Reading a nanobody's interface with an actinomycete PGM1 C-terminal domain-containing protein

The target is a PGM1 C-terminal domain-containing protein from Actinomycetes, possibly one domain of a longer chain: MTVDGERFDVAERPDEPGTYDFTWVTGPNPGYGFTTRVHGADSLSTQQLEDSAREFLGQVDPGTGHIE
The binder is a nanobody, and this is its starting sequence: DVQLVESGGGLVQPGGSLRLSCAASGDITRLYRIGWYRQAPGKQRELVATITSTGMEIYADSVKGRFTISRDNAKNTVYLQMNSLRPEDTAVYYCNAALYRGSSSGGGYWGQGTLVTVSS

Backbone model:
């Protein structure tokens, strides 16, 4: 999935419905990403997944591509 | 103006637990995003976990499955429950808040930081 020019591989955890692991493919650190969920939700819509990636990107330094 | 005050840091043994608190002086329901970042000595500040006004939680890969962010609007406070702590979790933990969706890091509020040391 692509959000604001960045590509992410998204996988829902098979044993934790509603929890999604994002791998930031275009990021500076291969294999790095984040995990998102909404408390009490069994699944996230495409819009919610896009919003989570947008939130993550807004929290990283665009010059370095990470804040960790 | 919003002021953020962190508390709950301290010395803990590996495998232990701590809960950090971030108390806001303003109305927390006006904040779009609140969360935790940390900075270890000699390292860049990194994302730990954030929660939005819509209830969306984001966790960095380094803490997933071990840390849980939560929000208590009645107490105007956000918590970070840290379990299964490791020596690499040692850092100063900062609370950060953004008023608006899409705000850059320059538009947010930061607390003073609380030190967490994980060592035997």
């Amino acid at each position: 999935m692509t959000v604001d020019g960045e590509r992410f591989d998204v996988a829902e955890r098979p044993d934790e419905p509603g929890t999604y692991d994002f791998t930031w493919v275009t990021g500076p650190n291969p294999g790095y990403g984040f995990t998102t969920r909404v408390h009490g939700a069994d699944s996230l819509s495409t819009q919610q997944l896009e919003d989570s990636a947008r939130e993550f990107l807004g929290q990283v330094d665009p010059g370095t591509g990470h804040i960790e | 103006d919003v002021q953020l005050v962190e508390s709950g840091g301290g010395l803990v043994q590996p495998g232990g637990s701590l809960r950090l608190s971030c108390a806001a002086s303003g109305d927390i329901t006006r904040l779009y995003r609140i969360g935790w970042y940390r900075q270890a000595p000699g390292k860049q500040r990194e994302l730990v976990a954030t929660i939005t006004s819509t209830g969306m939680e984001i966790y960095a890969d380094s803490v997933k499955g071990r840390f849980t962010i939560s929000r208590d609007n009645a107490k105007n406070t956000v918590y970070l429950q840290m379990n299964s702590l490791r020596p690499e979790d040692t850092a100063v933990y900062y609370c950060n808040a953004a008023l608006y969706r899409g705000s850059s890091s320059g538009g947010g509020y930061w607390g003073q930081g609380t030190l967490v040391t994980v060592s035997s």

Residues are numbered sequentially along each chain, not by an antibody scheme. Everything below, structures and outcomes alike, is computed by a structural model: these are likely effects, not measured ones.

The site on the target has three parts. A helix presents D51, S52, E55, F56 and Q59; a strand presents F34, T35, T36 and R37; and a loop near the chain's end presents H66, I67 and E68. In the starting model, the binder's CDR1 faces the helix, with Y32 hydrogen-bonded to E55 and R33 in a salt bridge with it. CDR2 spans helix and strand: I58 rests against F34, S52 and E55, while E57 pairs with R37. Framework residues Y37, Q44 and R45 reach toward the end loop. In CDR3, R101 forms a salt bridge with D51.

Each variant below is compared with the parent, meaning the best design so far.

Q: Take Y32H in CDR1 together with S105P in CDR3. Y32 hydrogen-bonds to the target's E55 and lies against it; S105 only comes near G58. How would Y32H and S105P change the binder's engagement with the target?
A: They are predicted to strengthen it, so both are carried into the parent. H32 keeps the contacts with E55, P105 now rests against the target's Q59 and I67, and the binder's I58 also reaches F56. Proline's larger nonpolar surface may help, though the two replacements are not separated.

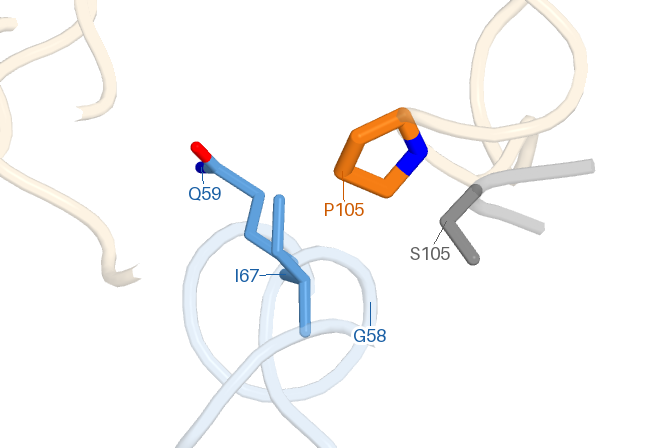
The S105P replacement near the target's G58, Q59 and I67, with the old side chain in gray, the new one in orange and the target's residues in blue. These views use one predicted model apiece and draw its polar contacts as dashes; the text counts only contacts that most of the models share.

Q: Now T50L and I58G in CDR2, with S104P in CDR3. T50 hydrogen-bonds to the target's Q59, I58 sits among F34, S52, E55 and F56, and S104 is close to G58 without a firm contact. Is this binder a worse binder after T50L, I58G and S104P than the parent is?
A: Yes, it is predicted to bind far worse, and the parent stands. The model finds no dependable placement, so there are no new contacts to read. Glycine has no side chain to replace isoleucine's greasy one, which may be part of the loss.

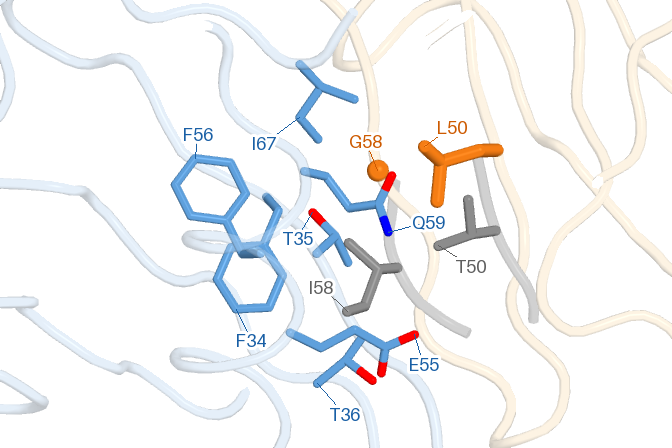
The I58G and T50L replacements, with the target's F34, T35, T36, E55, F56, Q59 and I67.

Q: This variant carries T50V, G55Y and I58R, all in CDR2. T50 bonds to the target's Q59, G55 passes near R37, V38 and H39, and I58 lies against F34, S52, E55 and F56. When comparing with the parent, could you kindly tell me if the T50V, G55Y and I58R version has improved binding to the target?
A: No, predicted binding declines sharply, and the parent is kept. Again the variant's pose is too uncertain to give contacts. A charged arginine in place of isoleucine probably suits the nonpolar F34 and F56 poorly.

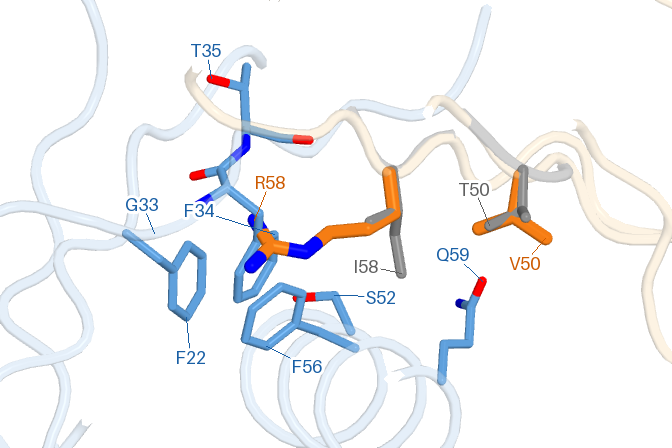
The I58R and T50V replacements laid onto the parent's pose, with the target's F22, G33, F34, T35, S52, F56 and Q59.

Q: Next, Y59N in CDR2 and R101K in CDR3. Y59 makes a backbone-to-backbone hydrogen bond with the target's T35, and R101 now comes only loosely near E55. How would Y59N and R101K change the binder's engagement with the target?
A: They are predicted to leave it about unchanged, and neither is carried forward. N59 keeps the backbone bond to T35, K101 hovers near the target's D51 and E55, and the binder's M56 gains contact with V38. The likely reason is that a backbone bond can survive a change of side chain.

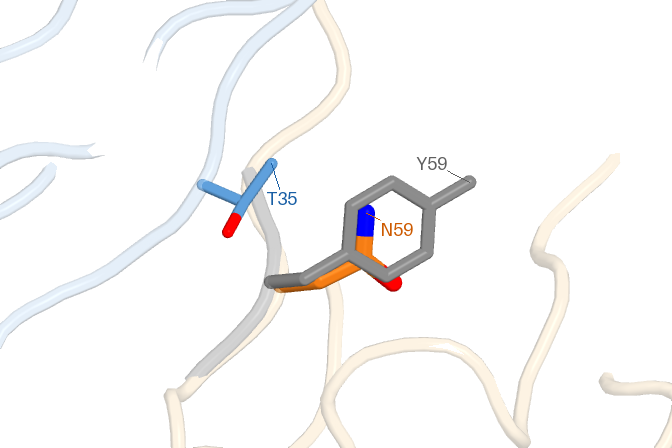
The Y59N replacement beside the target's T35.

Q: Here R33G in CDR1 meets E57R in CDR2. R33 forms a salt bridge with the target's E55 and lies against Q59. E57 forms one with R37, and its backbone bonds to T36 and R37. Is this binder a worse binder after R33G and E57R than the parent is?
A: Yes, far worse by prediction, so the parent remains. No trustworthy arrangement emerges. The pair removes a positive charge facing E55 and sets another against the target's R37, where like charges would be expected to repel.

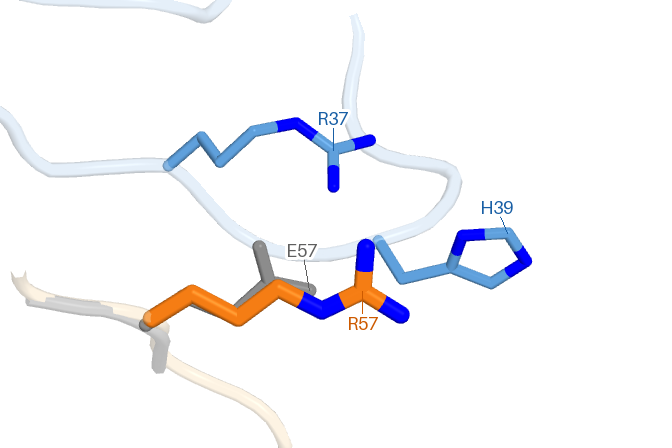
The E57R replacement laid onto the parent's pose, with the target's R37 and H39.

Q: Consider R33L, Y59F and P105Y. R33 is salt-bridged to the target's E55, Y59 bonds to T35 through its backbone, and P105 rests against Q59 and I67. When comparing with the parent, could you kindly tell me if the R33L, Y59F and P105Y version has improved binding to the target?
A: No, predicted binding falls a long way, and the parent is unchanged. The model cannot settle the complex. Leucine carries no charge to answer E55, a plausible contributor, but the three replacements cannot be told apart.

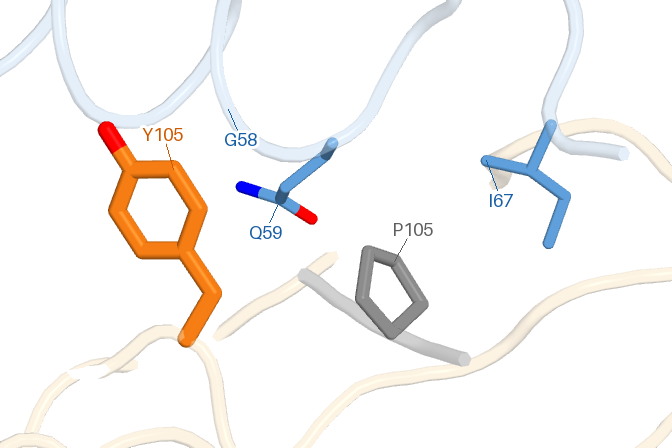
The P105Y replacement laid onto the parent's pose, with the target's G58, Q59 and I67.

Q: Now H32Q in CDR1 with T50L and I58F in CDR2. H32 hydrogen-bonds to the target's E55, T50 to Q59, and I58 touches F34, S52, E55 and F56. How would H32Q, T50L and I58F change the binder's engagement with the target?
A: They are predicted to weaken it greatly, and the parent stays. No reliable contacts can be listed. Phenylalanine is nonpolar like isoleucine but bulkier, so the space around position 58 may be too snug for it.

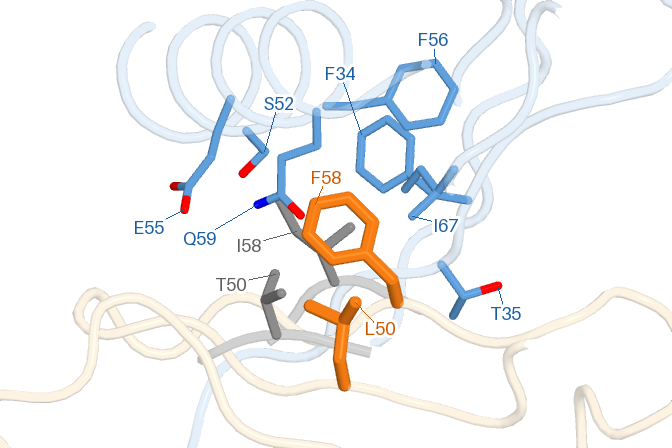
The I58F and T50L replacements, with the target's F34, T35, S52, E55, F56, Q59 and I67.

Q: Two CDR2 replacements follow, T52V and I58K. T52 lies against the target's E55, and I58 against F34, S52, E55 and F56. Is this binder a worse binder after T52V and I58K than the parent is?
A: Yes, the prediction is far worse, and the parent holds. The modelled complex is not well defined. Lysine would bring a charge to a largely greasy contact, which probably costs more than its nearness to E55 returns.

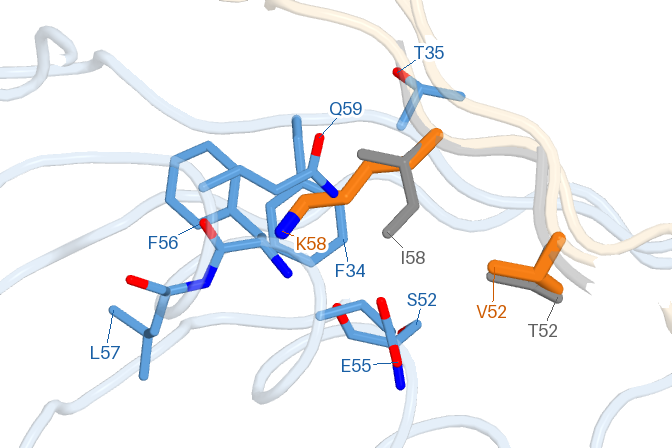
The I58K and T52V replacements laid onto the parent's pose, with the target's F34, T35, S52, E55, F56, L57 and Q59.

Q: This variant has G55L and E57V, again in CDR2. G55 skirts the target's R37, V38 and H39, while E57 holds R37 by a salt bridge and bonds through its backbone to T36 and R37. When comparing with the parent, could you kindly tell me if the G55L and E57V version has improved binding to the target?
A: No, a large decline is predicted, and the parent is retained. The model gives no firm contacts. Valine cannot form a salt bridge with R37, which may account for some of the drop.

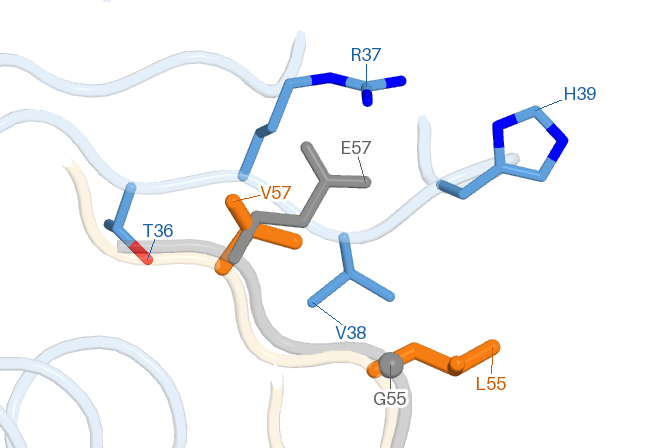
The E57V and G55L replacements laid onto the parent's pose, with the target's T36, R37, V38 and H39.

Q: R33I in CDR1 is paired with T52P in CDR2. R33 is salt-bridged to the target's E55 and also meets Q59; T52 lies against E55 too. How would R33I and T52P change the binder's engagement with the target?
A: They are expected to weaken it severely, leaving the parent as it was. The new complex has no clear pose. Isoleucine is uncharged, so the attraction to E55 would be lost.

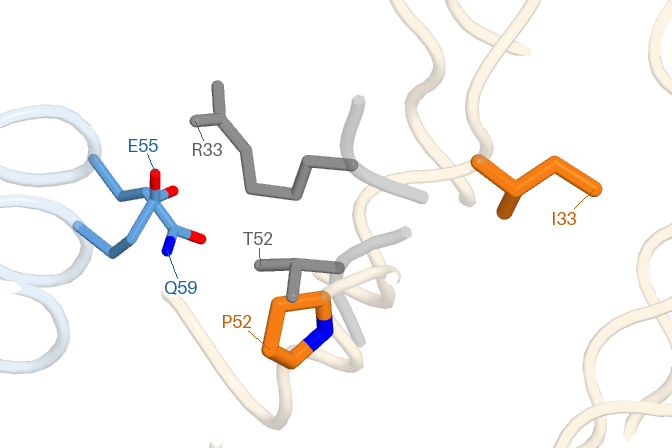
The T52P and R33I replacements laid onto the parent's pose, with the target's E55 and Q59.

Q: Now T50P and Y59F in CDR2. T50 hydrogen-bonds to the target's Q59, and Y59 bonds to T35 backbone to backbone. Is this binder a worse binder after T50P and Y59F than the parent is?
A: Yes, predicted binding is far worse, and the parent stands. The model offers no settled contacts. Proline is rigid and may disturb the shape of CDR2, but this is only a guess.

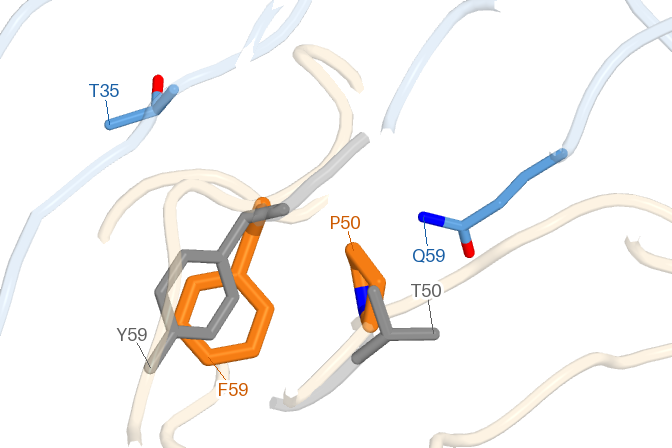
The Y59F and T50P replacements laid onto the parent's pose, with the target's T35 and Q59.

Q: A98V and R101K both fall in CDR3. A98 has no lasting contact with the target, and R101 comes only loosely near E55. When comparing with the parent, could you kindly tell me if the A98V and R101K version has improved binding to the target?
A: No, it is predicted to be on a par, and neither replacement is kept. V98 and K101 both lack steady contacts, while the binder's R33 settles more closely against E55. Positions that touch little would be expected to matter little.

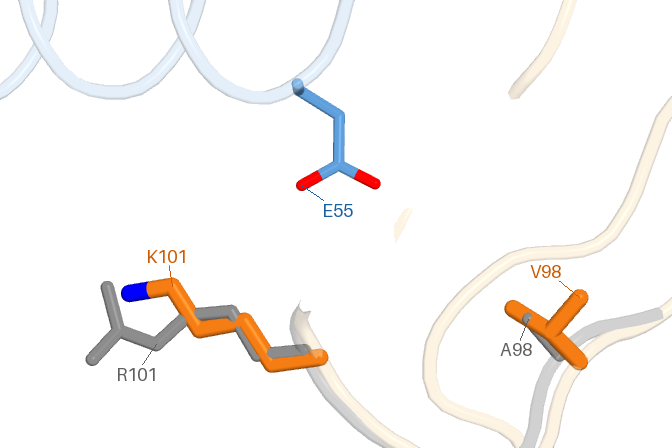
The R101K and A98V replacements near the target's E55.

Q: This variant combines E57V and Y59F in CDR2 with S104N in CDR3. E57 is salt-bridged to the target's R37, Y59 bonds to T35 through its backbone, and S104 is merely close to G58. How would E57V, Y59F and S104N change the binder's engagement with the target?
A: They are predicted to weaken it heavily, so the parent is untouched. No pose can be relied on. As before, valine leaves R37 without its opposite charge, though its companions may also contribute.

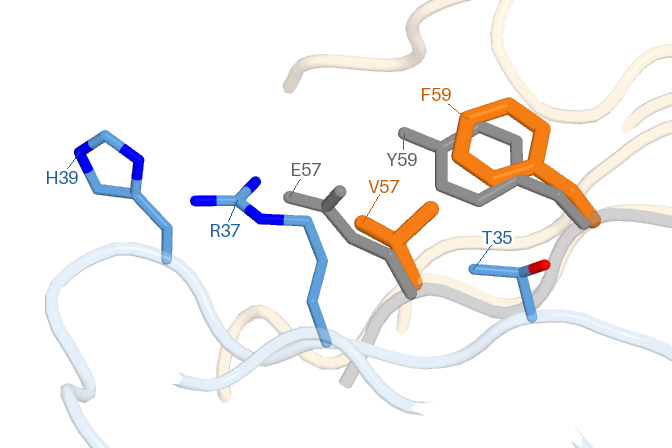
The E57V and Y59F replacements laid onto the parent's pose, with the target's T35, R37 and H39.

Q: In CDR3, take S104P with G106S. S104 is near the target's G58 without a firm contact, and G106 has no steady contact at all. Is this binder a worse binder after S104P and G106S than the parent is?
A: No, it is predicted to bind better, and both replacements join the parent. P104 rests against the target's E68, and S106 bonds to E68's backbone through both its own backbone and its side chain. In exchange, the binder's T50 loses its contacts with Q59, and R45 loses a backbone bond to I67. Serine's polar side chain offers a bond that glycine cannot, a likely but unisolated benefit.

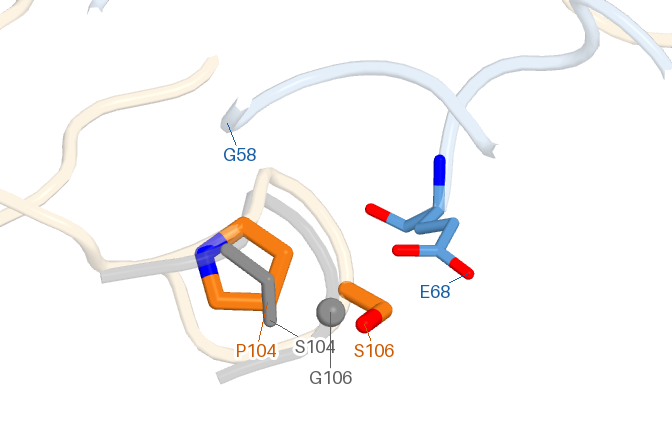
The S104P and G106S replacements, with the target's G58 and E68.

Q: E57Y and Y59P sit two positions apart in CDR2. E57 is salt-bridged to the target's R37 and bonded by its backbone to T36 and R37; Y59 bonds to T35 by its backbone. When comparing with the parent, could you kindly tell me if the E57Y and Y59P version has improved binding to the target?
A: No, predicted binding drops steeply, and the parent is kept. The model settles on no contacts. Tyrosine is normally uncharged and cannot stand in for glutamate opposite R37, which may explain part of the result.

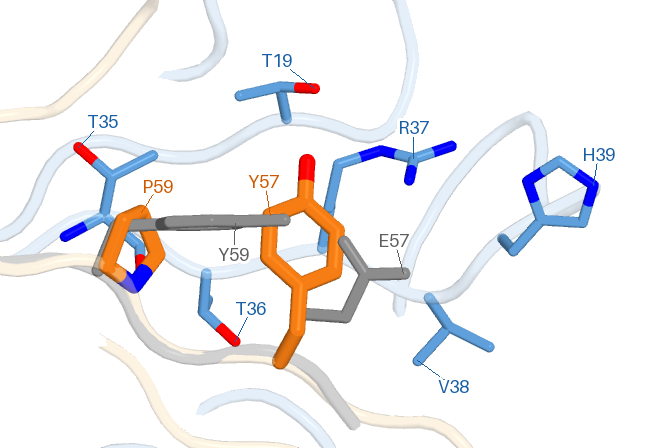
The E57Y and Y59P replacements laid onto the parent's pose, with the target's T19, T35, T36, R37, V38 and H39.

Q: Now R33H in CDR1 and S103D in CDR3. R33 pairs with the target's E55 and lies against Q59, while S103 is only near G58. How would R33H and S103D change the binder's engagement with the target?
A: They are predicted to weaken it greatly, and the parent remains. The complex is left unresolved. Histidine is shorter than arginine and often uncharged, so it may be a poor partner for E55.

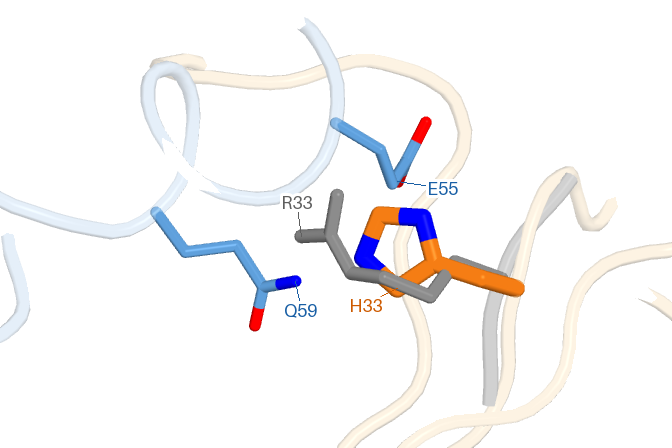
The R33H replacement laid onto the parent's pose, with the target's E55 and Q59.

Q: I58W in CDR2 comes with S106I in CDR3. I58 touches the target's F34, S52, E55 and F56, and S106 bonds to the backbone of E68. Is this binder a worse binder after I58W and S106I than the parent is?
A: Yes, far worse by prediction, and the parent is unchanged. There is no dependable pose to inspect. Tryptophan is much larger than isoleucine and may not fit, while isoleucine at 106 loses serine's polar group.

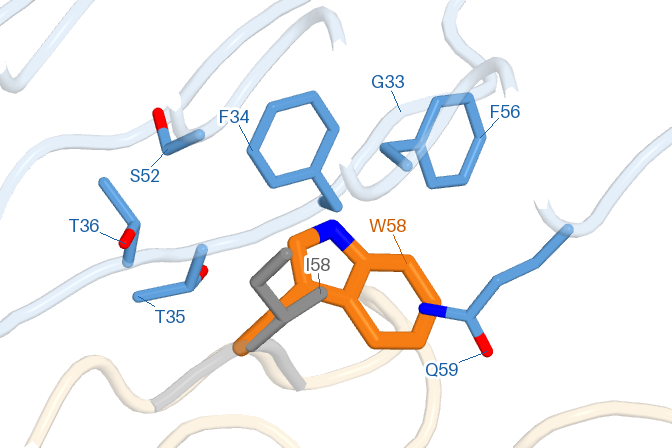
The I58W replacement laid onto the parent's pose, with the target's G33, F34, T35, T36, S52, F56 and Q59.

Q: Three CDR2 replacements come together: T52N, S53N and M56I. T52 lies against the target's E55, S53 has no steady contact, and M56 lies against D51 and S52. When comparing with the parent, could you kindly tell me if the T52N, S53N and M56I version has improved binding to the target?
A: Yes, binding is predicted to improve, and all three replacements are carried forward. N52 adds a hydrogen bond to E55, I56 keeps the contacts with D51 and S52, and N53 still touches nothing steadily. The binder's R33 also lies against E55. Asparagine's polar side chain suits the charged E55, a probable but unproven source of the gain.

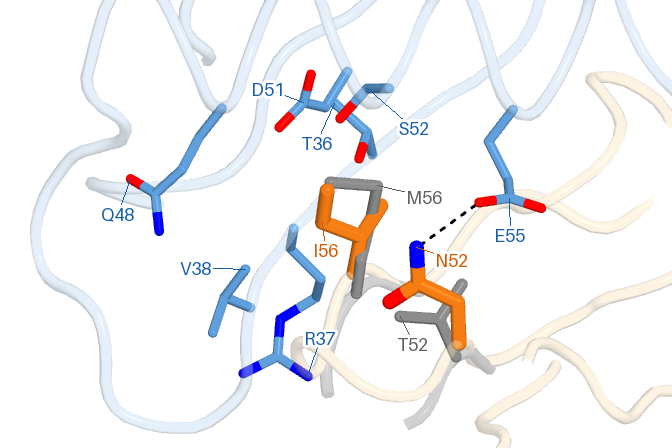
The M56I and T52N replacements, with the target's T36, R37, V38, Q48, D51, S52 and E55.

Q: Finally, E57W in CDR2 with S103Y and P105N in CDR3. E57 is salt-bridged to the target's R37, S103 is close to G58, and P105 rests against Q59. How would E57W, S103Y and P105N change the binder's engagement with the target?
A: They are predicted to weaken it strongly, so they are dropped. The model gives no firm placement. Tryptophan has no negative charge to offer R37, a likely factor among three.

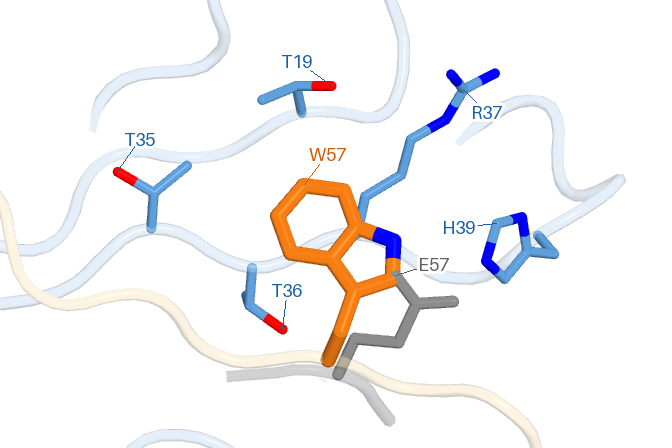
The E57W replacement, with the target's T19, T35, T36, R37 and H39.

The parent at this point is the overall best, predicted to bind far better than the starting design. It carries Y32H, T52N, S53N, M56I, S104P, S105P and G106S: DVQLVESGGGLVQPGGSLRLSCAASGDITRLHRIGWYRQAPGKQRELVATINNTGIEIYADSVKGRFTISRDNAKNTVYLQMNSLRPEDTAVYYCNAALYRGSPPSGGYWGQGTLVTVSS

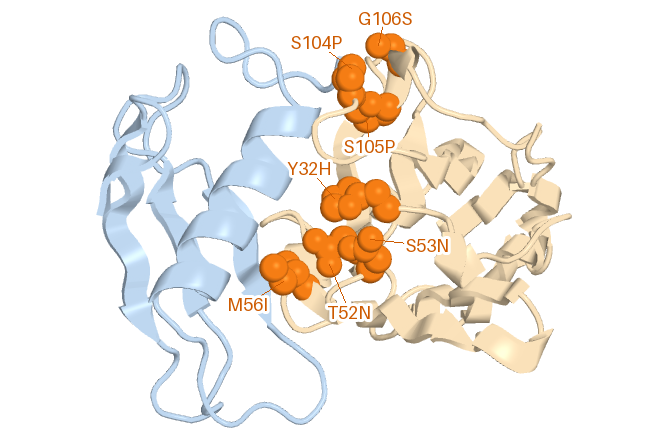
The whole final complex, with the target in pale blue, the binder in pale orange and the side chains that differ from the start as orange spheres.

What, then, does this target want from a binder? On the helix, the predictions favor a positive charge facing E55. Arginine at 33 fills that role, and every variant with glycine, leucine, isoleucine or histidine there fares far worse, though always alongside other replacements. Polar neighbors that hydrogen-bond to E55, H32 and N52, fit the same pattern.

On the strand, R37 calls for a negative charge. E57 supplies it, and variants with arginine, valine, tyrosine or tryptophan there all fall far behind, again never tested alone. Between helix and strand, F34 and F56 favor a mid-sized greasy side chain such as I58. Glycine, charged residues and larger aromatics at 58 all appear only in much weaker variants. At 59 the contact with T35 runs through the backbone, and asparagine is tolerated; phenylalanine and proline appear only in poor combinations, so their own effects are unclear.

Near the end loop, the predictions favor prolines at 104 and 105 and a serine at 106 that bonds to E68. S104P also occurs in one much weaker variant, beside T50L and I58G, so its companions are the likelier cause there. Position 50 is less certain: leucine, valine and proline all appear in poor variants, yet the parent improves even as T50 loses its contacts with Q59.

The safest course the predictions support is to keep R33, E57 and I58, avoid reversing or removing the charges that face E55 and R37, and look for gains at the edges, where CDR3 meets the end loop and CDR2 meets E55.